Engineer: The target is a bacteriophage protein, with this sequence: MGFGVDKIDRQSWLVKFRRAKCQDTLDTMRDAAIRNYEGNIRVIADIVLAHEARETEIEKGMFCRIAR

The starting binder is a nanobody, numbered sequentially along its chain: DVQLQASGGGSVQAGGSLRLSCVASQNVSIFKKLGWYRQVPGSQRERVALIEGDSISYAGSVEGRFTISRDNAKNSIYLQMNNLKPEDSAVYYCRAQSLPIYWGQGTQVTVSS

Modelled complex:
């Protein structure tokens, strides 16, 4: 049994959130992430900031999957 | 817990108007962001209008035709939709964000030519 160690900084959260192409998917991912790190104000701050950055990207059409 | 109730949808002819309402169970002044989104079946939910602090922004396809507003005394936000087009047909959802994020259940808008 082995586990990879994921980065938990703001940039790592932003990369994860780039899987979301729309606001409702992004919101679901953010709320789940916050629940997983309850009580860790440093990590939650990074999650919130990454969510805000991804919102801006979605508005600009950045890192969205291409329609087939 | 906050609940959002969206209403005001219906069927109208192209060129018509509708006003959507979204009533919150708490004062809407506590939310950092308030907005309206829409979704056509088979598509992803897209932003239509956003209030963030004192700033208001619109999707380009609705700018000049739609107006978002809020009434803190009625715990409500509104979307006035004028000069409606068939491509505006969708389910419209209100969204309110503080630390938690809340979505309304949606109200259907159908615009026929």

Analyst: All structures and binding outcomes discussed here are computed predictions, not measurements.

Engineer: Does K33R in the binder's CDR1 loop cost us anything in binding to the target?

Analyst: Yes, a great deal of predicted binding is lost. K33 forms a salt bridge with the target's E55, and with arginine there the binder can't be placed reliably. Both side chains are positive, so charge doesn't explain the loss. The starting design remains the parent sequence.

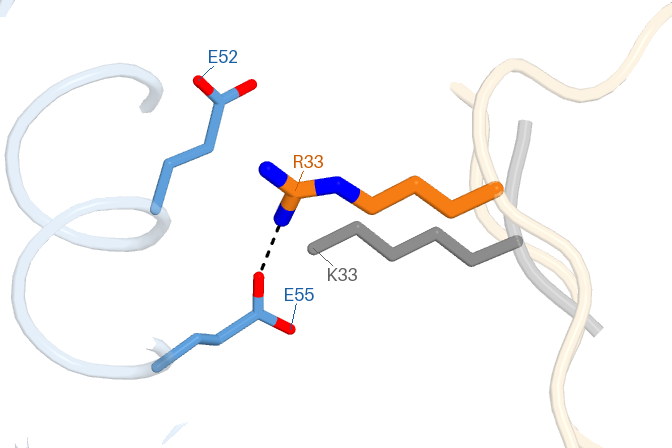
K33R near target residues E52 and E55, with the old side chain in gray, the new one in orange and the target's residues in blue. The close-ups each come from a single predicted structure, whose polar contacts are dashed; the discussion ignores those that don't recur across predictions.

Engineer: Do S98F and I101L, both in CDR3, compromise binding relative to the parent sequence?

Analyst: Yes, severely, according to the prediction. S98 only grazes the target's R30, while I101 rests against target residues D27 and R30. The variant has no dependable binding arrangement. Either the bulky ring at 98 or the altered branching at 101 could be responsible, and this pair can't separate them.

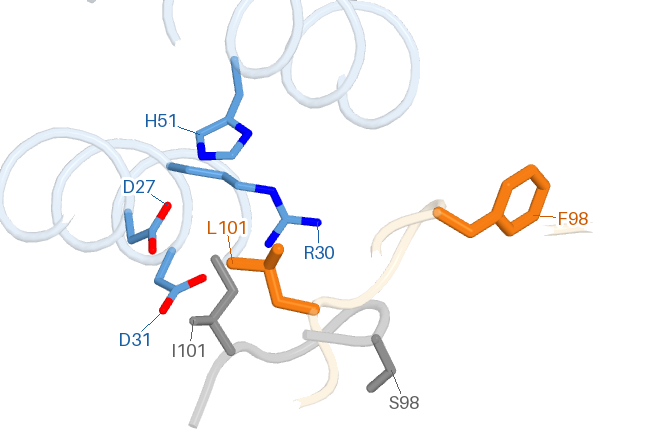
S98F and I101L, shown with target residues D27, R30, D31 and H51.

Engineer: Suppose K33R were present together with P100F in CDR3. Would this become a poorer binder of the target?

Analyst: No, it is predicted to be a far better one. R33 keeps the salt bridge to the target's E55. Where proline hardly reached the target's R30, F100 lies against D31, I34 and R35 on a target helix, and the binder's I101 gains a backbone hydrogen bond to that same D31.

Since K33R alone does badly, P100F makes the difference between the two variants. The ring probably covers the exposed isoleucine and the carbon portions of its charged neighbours, and removing proline may let the backbone settle closer. Whether R33 is any help alongside F100 is unknown. Both substitutions are carried into the new parent sequence.

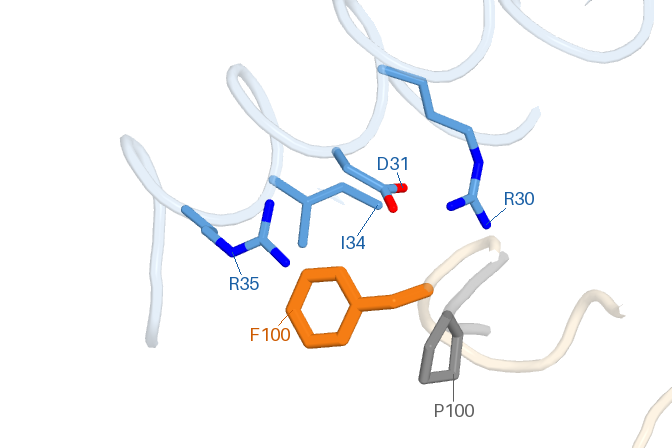
P100F beside target residues R30, D31, I34 and R35.

Engineer: Is binding to the target diminished in the variant with L99M and F100G in CDR3?

Analyst: Yes, modelled binding is greatly diminished. In the parent sequence, L99 touches the target's I34 and makes a backbone hydrogen bond to its R30, next to the patch F100 covers. The variant finds no convincing position. Glycine removes the ring and loosens the loop, which is a plausible cause, though the more flexible methionine may contribute.

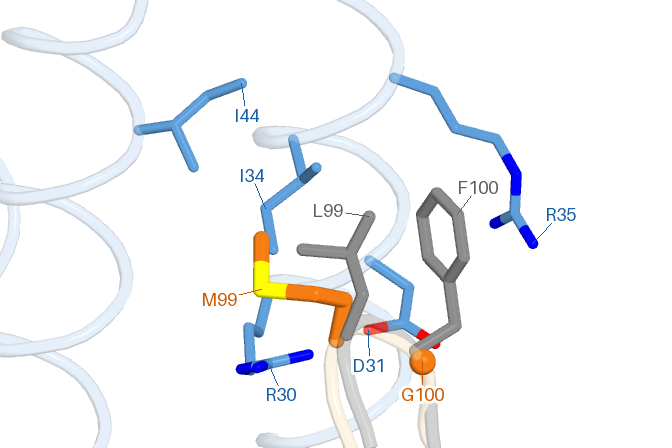
L99M and F100G laid onto the parent's pose, with target residues R30, D31, I34, R35 and I44.

Engineer: Tell me whether Q97F with F100A leaves the binder binding better or worse than the parent sequence.

Analyst: Much worse, by prediction. Q97 in CDR3 makes only glancing contact with the target's R30, H51 and E55, whereas F100 sits against its D31, I34 and R35. With both changed, the docking becomes uncertain. A methyl group can't span the surface a ring does, and a new ring among the polar groups near 97 apparently doesn't compensate, or does harm of its own.

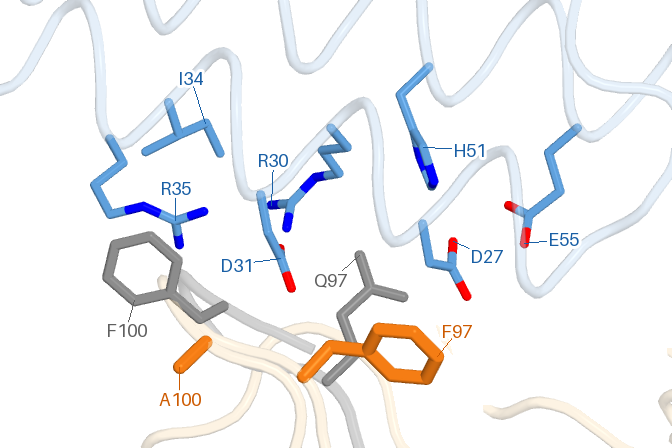
Q97F and F100A among target residues including R30, D31, I34, R35, H51 and E55.

Engineer: Do L99D and I101T cost us anything in binding?

Analyst: Yes, the computed loss is large. L99 leans on the target's I34 and I101 on its D27 and R30, and their backbones hydrogen-bond to target R30 and D31, respectively. No trustworthy contacts emerge for the variant. Both replacements are smaller and more polar, so they may shield those bonds less well from water, and aspartate is a poor partner for isoleucine. Their separate effects are unresolved.

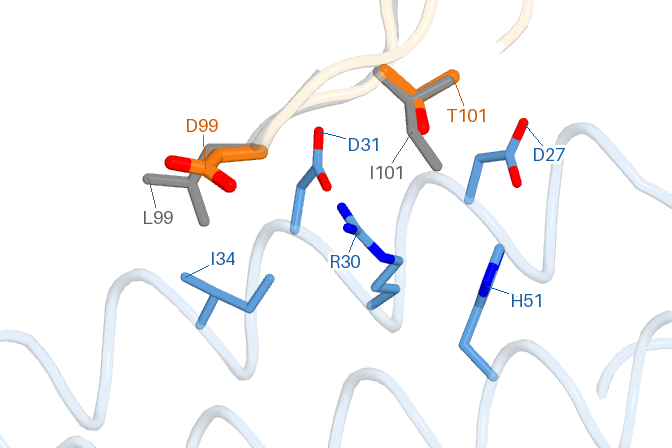
L99D and I101T superimposed on the parent's pose, with target residues D27, R30, D31, I34 and H51.

Engineer: Does F100E alone compromise binding relative to the parent sequence?

Analyst: Yes, it is expected to compromise it badly. The ring's contacts with target D31, I34 and R35 give way to a poorly defined complex. Glutamate might seem a good partner for that arginine, but it would also bring negative charge near the aspartate and offer the isoleucine little nonpolar surface. I infer that this patch rewards hydrophobic coverage more than an added negative charge.

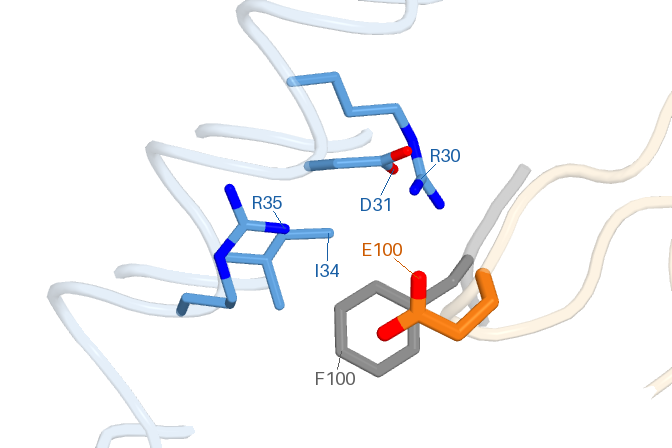
F100E with target residues R30, D31, I34 and R35.

Engineer: Suppose L99F were present. Would that make a poorer binder?

Analyst: No, it is predicted to be about as good as before. F99 preserves the backbone hydrogen bond to the target's R30 and the contact with its I34, and also reaches target I44. There seems to be room for a larger hydrophobic side chain, but the extra contact brings no clear benefit. The parent sequence keeps leucine.

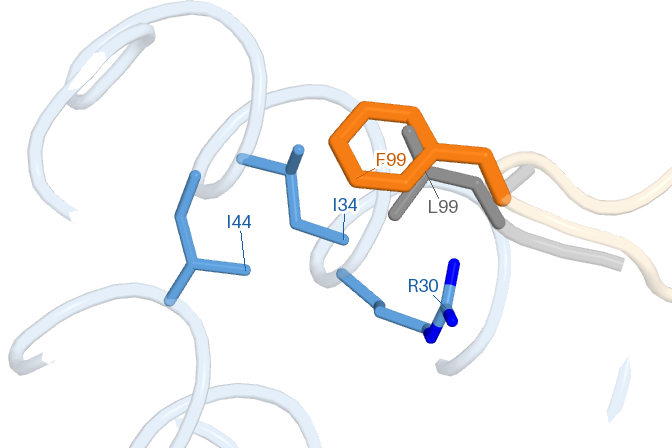
L99F next to target residues R30, I34 and I44.

Engineer: Is binding diminished in the I101M variant?

Analyst: Yes, predicted binding falls sharply. Isoleucine fits against the target's D27 and R30 while its backbone bonds to target D31, and the methionine variant has no reliable placement. Methionine is also hydrophobic, but it is longer and unbranched. Isoleucine branches right beside the backbone, which may both steady the loop and supply the compact shape this spot needs.

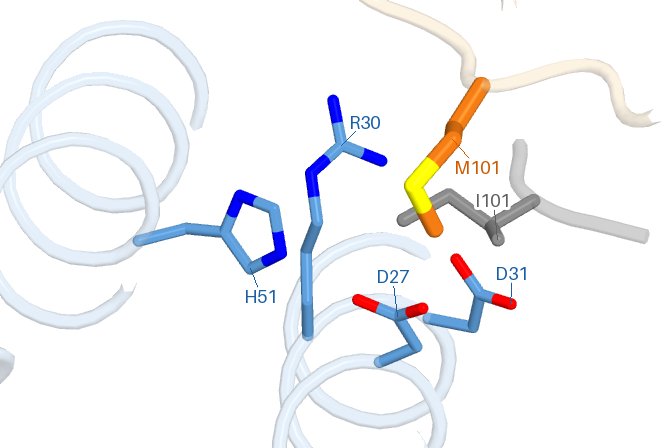
I101M with target residues D27, R30, D31 and H51.

Engineer: Tell me whether S98Y leaves binding better or worse than in the parent sequence.

Analyst: Far worse, as modelled. Serine only brushes the target's R30, and tyrosine does the same, so the contacts don't explain the drop. A large side chain could disturb the loop's preferred shape, but that is conjecture.

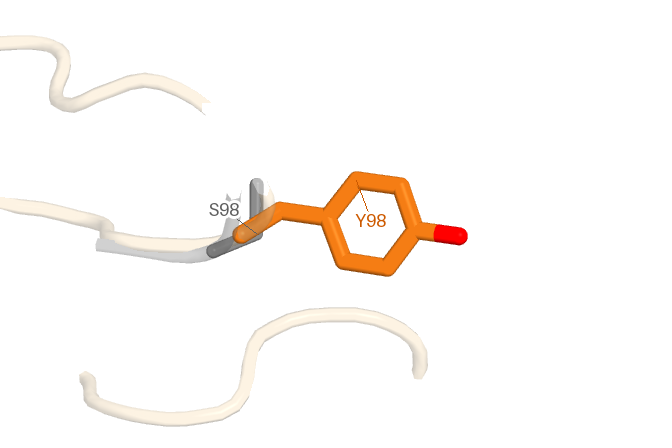
S98Y in the binder, with no target residue close enough to be drawn.

Engineer: Do Q97N and I101Q together cost us any binding?

Analyst: Yes, they carry a heavy predicted cost. Q97N shortens a side chain that only skims the target's R30, H51 and E55. I101Q puts a flexible polar amide where isoleucine meets target D27 and R30. The resulting complex is too uncertain to read contacts from. Losing isoleucine would fit the I101M result, though asparagine's share is unknown.

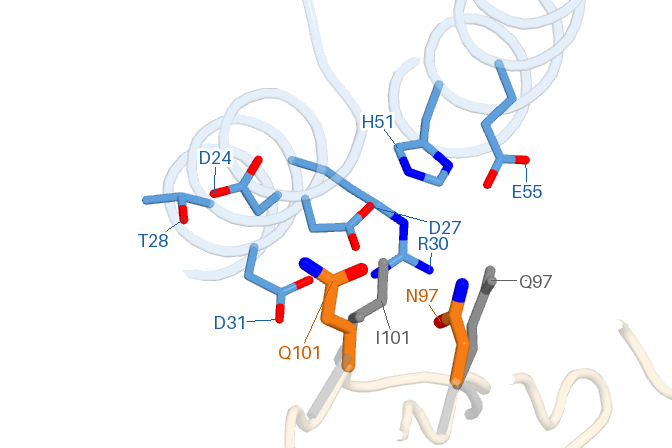
Q97N and I101Q overlaid on the parent's pose, with target residues including D27, R30, D31, H51 and E55.

Engineer: Does I101L by itself compromise binding relative to the parent sequence?

Analyst: Yes, computed binding is much weaker. The packing against target D27 and R30 and the backbone bond to target D31 can no longer be assigned, because the binder's position is in doubt. Leucine has the same atoms as isoleucine, with the branch one carbon farther out. That suggests position 101 depends on shape, and hydrophobicity alone is insufficient.

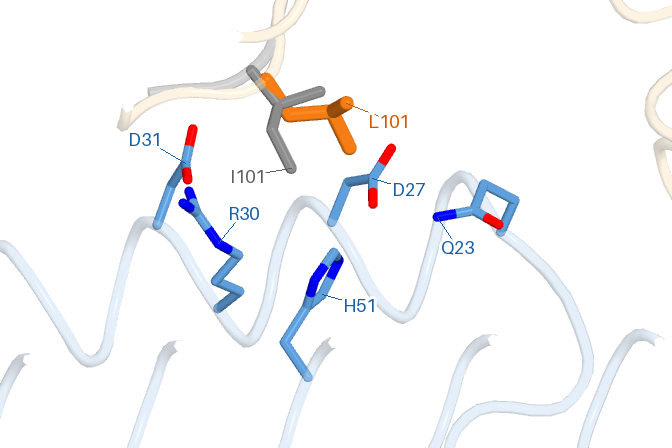
I101L laid onto the parent's pose, with target residues Q23, D27, R30, D31 and H51.

Engineer: Suppose L99N and I101Y were present. Would the binder become poorer?

Analyst: Yes, a far poorer one in the prediction, with no well-defined bound arrangement. Asparagine offers a polar group where leucine meets the target's I34, and tyrosine brings a long aromatic side chain to isoleucine's place against target D27 and R30. Lost hydrophobic contact, crowding or both could account for it.

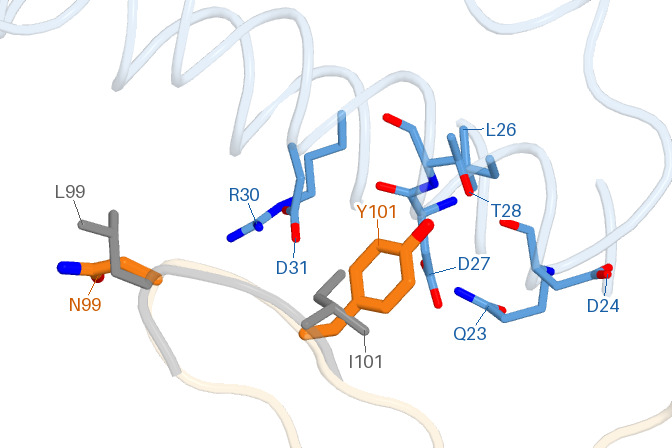
L99N and I101Y superimposed on the parent's pose, with target residues including D27, R30 and D31.

Engineer: Is binding diminished in the variant combining L99F and F100T?

Analyst: Yes, it is expected to be strongly diminished, and neither new residue can be located with confidence. L99F alone is tolerated, which points to F100T, at least in this pairing. Threonine is probably too small to cover the target's D31, I34 and R35, and a ring at binder position 99 evidently can't stand in for one at 100.

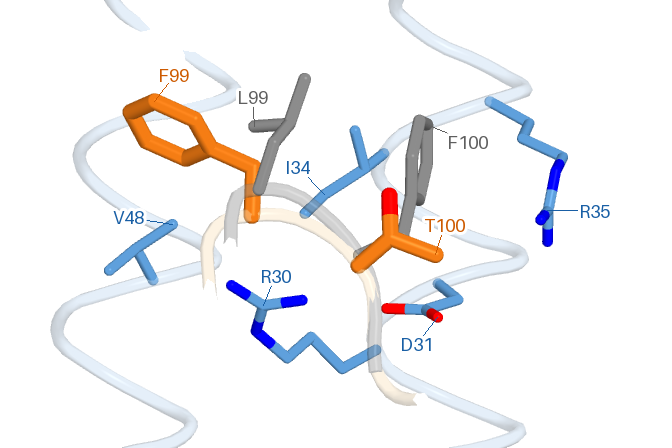
L99F and F100T overlaid on the parent's pose, with target residues R30, D31, I34, R35 and V48.

Engineer: Tell me whether R95F, at the base of CDR3, leaves binding better or worse.

Analyst: Worse, by a wide predicted margin. R95 lies against the target's Q23 and forms salt bridges with both its D27 and E55. With phenylalanine, no credible docking emerges. A neutral ring can't replace either bridge, and it would probably leave two acidic groups at the interface short of a positive partner.

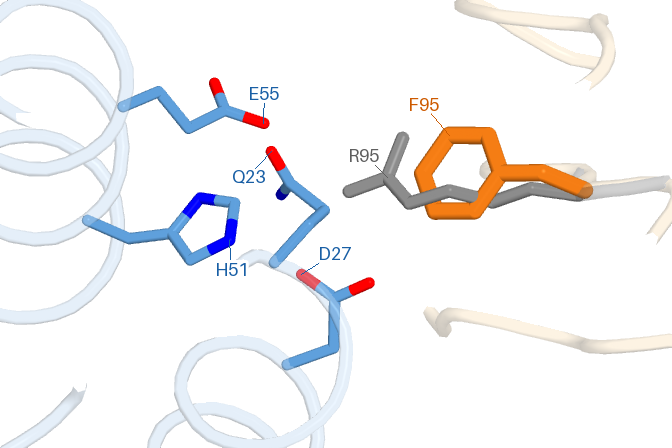
R95F laid onto the parent's pose, with target residues Q23, D27, H51 and E55.

Engineer: Does S98G cost us anything in binding to the target?

Analyst: No, it gains predicted binding. Serine has only marginal contact with the target's R30, whereas glycine makes a backbone hydrogen bond to it. Glycine allows backbone angles that other residues disfavor, so it may let the loop turn toward that arginine. The poor result with tyrosine is consistent with that reading. This variant becomes the parent sequence.

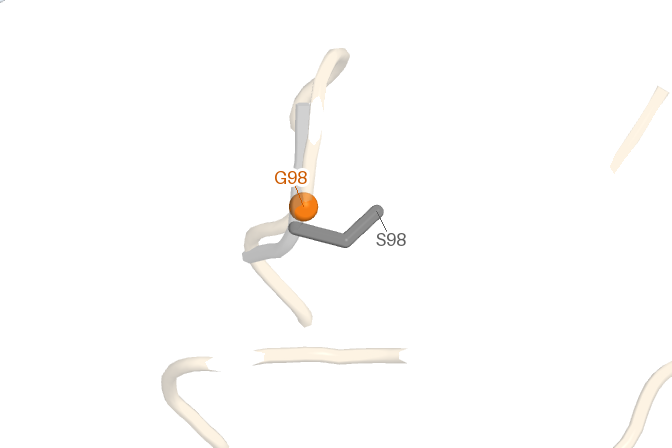
S98G in the binder, with no target residue near enough to be drawn.

Engineer: Which design is best overall?

Analyst: The one carrying K33R, S98G and P100F. It is predicted to bind far better than the starting nanobody, with moderate confidence in the modelled interface.

Its sequence is: DVQLQASGGGSVQAGGSLRLSCVASQNVSIFKRLGWYRQVPGSQRERVALIEGDSISYAGSVEGRFTISRDNAKNSIYLQMNNLKPEDSAVYYCRAQGLFIYWGQGTQVTVSS

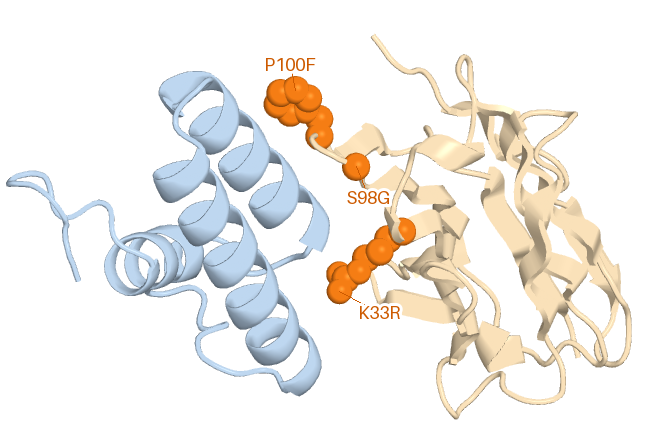
The whole final complex, with the target in pale blue, the binder in pale orange and the side chains that differ from the start as orange spheres.

Engineer: What does this target want from a binder?

Analyst: The predictions favor a CDR3 fitted closely to the target helix that runs through D27, R30, D31, I34 and R35. On the binder, that means glycine at 98, a hydrophobic leucine or phenylalanine at 99, a phenylalanine ring at 100 and specifically isoleucine at 101. The backbones of 98 and 99 bond to target R30, and that of 101 to target D31.

They also favor positive side chains facing the target's acids, notably binder R95 between target D27 and E55. The binder's K32, R33, R45 and R47 pair with target E52, E55, D24 and E59, respectively. From the framework, Y37 touches target Q23, Q44 touches target C22, and W103 covers target Q23, D24 and D27, hydrogen-bonding to the last. K32 and the framework residues are never varied, so their importance is inferred from contacts alone.

The predictions argue against a neutral ring at binder position 95, bulk at 98, small or acidic residues at 100, and even close relatives of isoleucine at 101. Polar residues at 99 look unpromising, though they appear only alongside changes at 101, and arginine at 33 is supported only in the company of F100.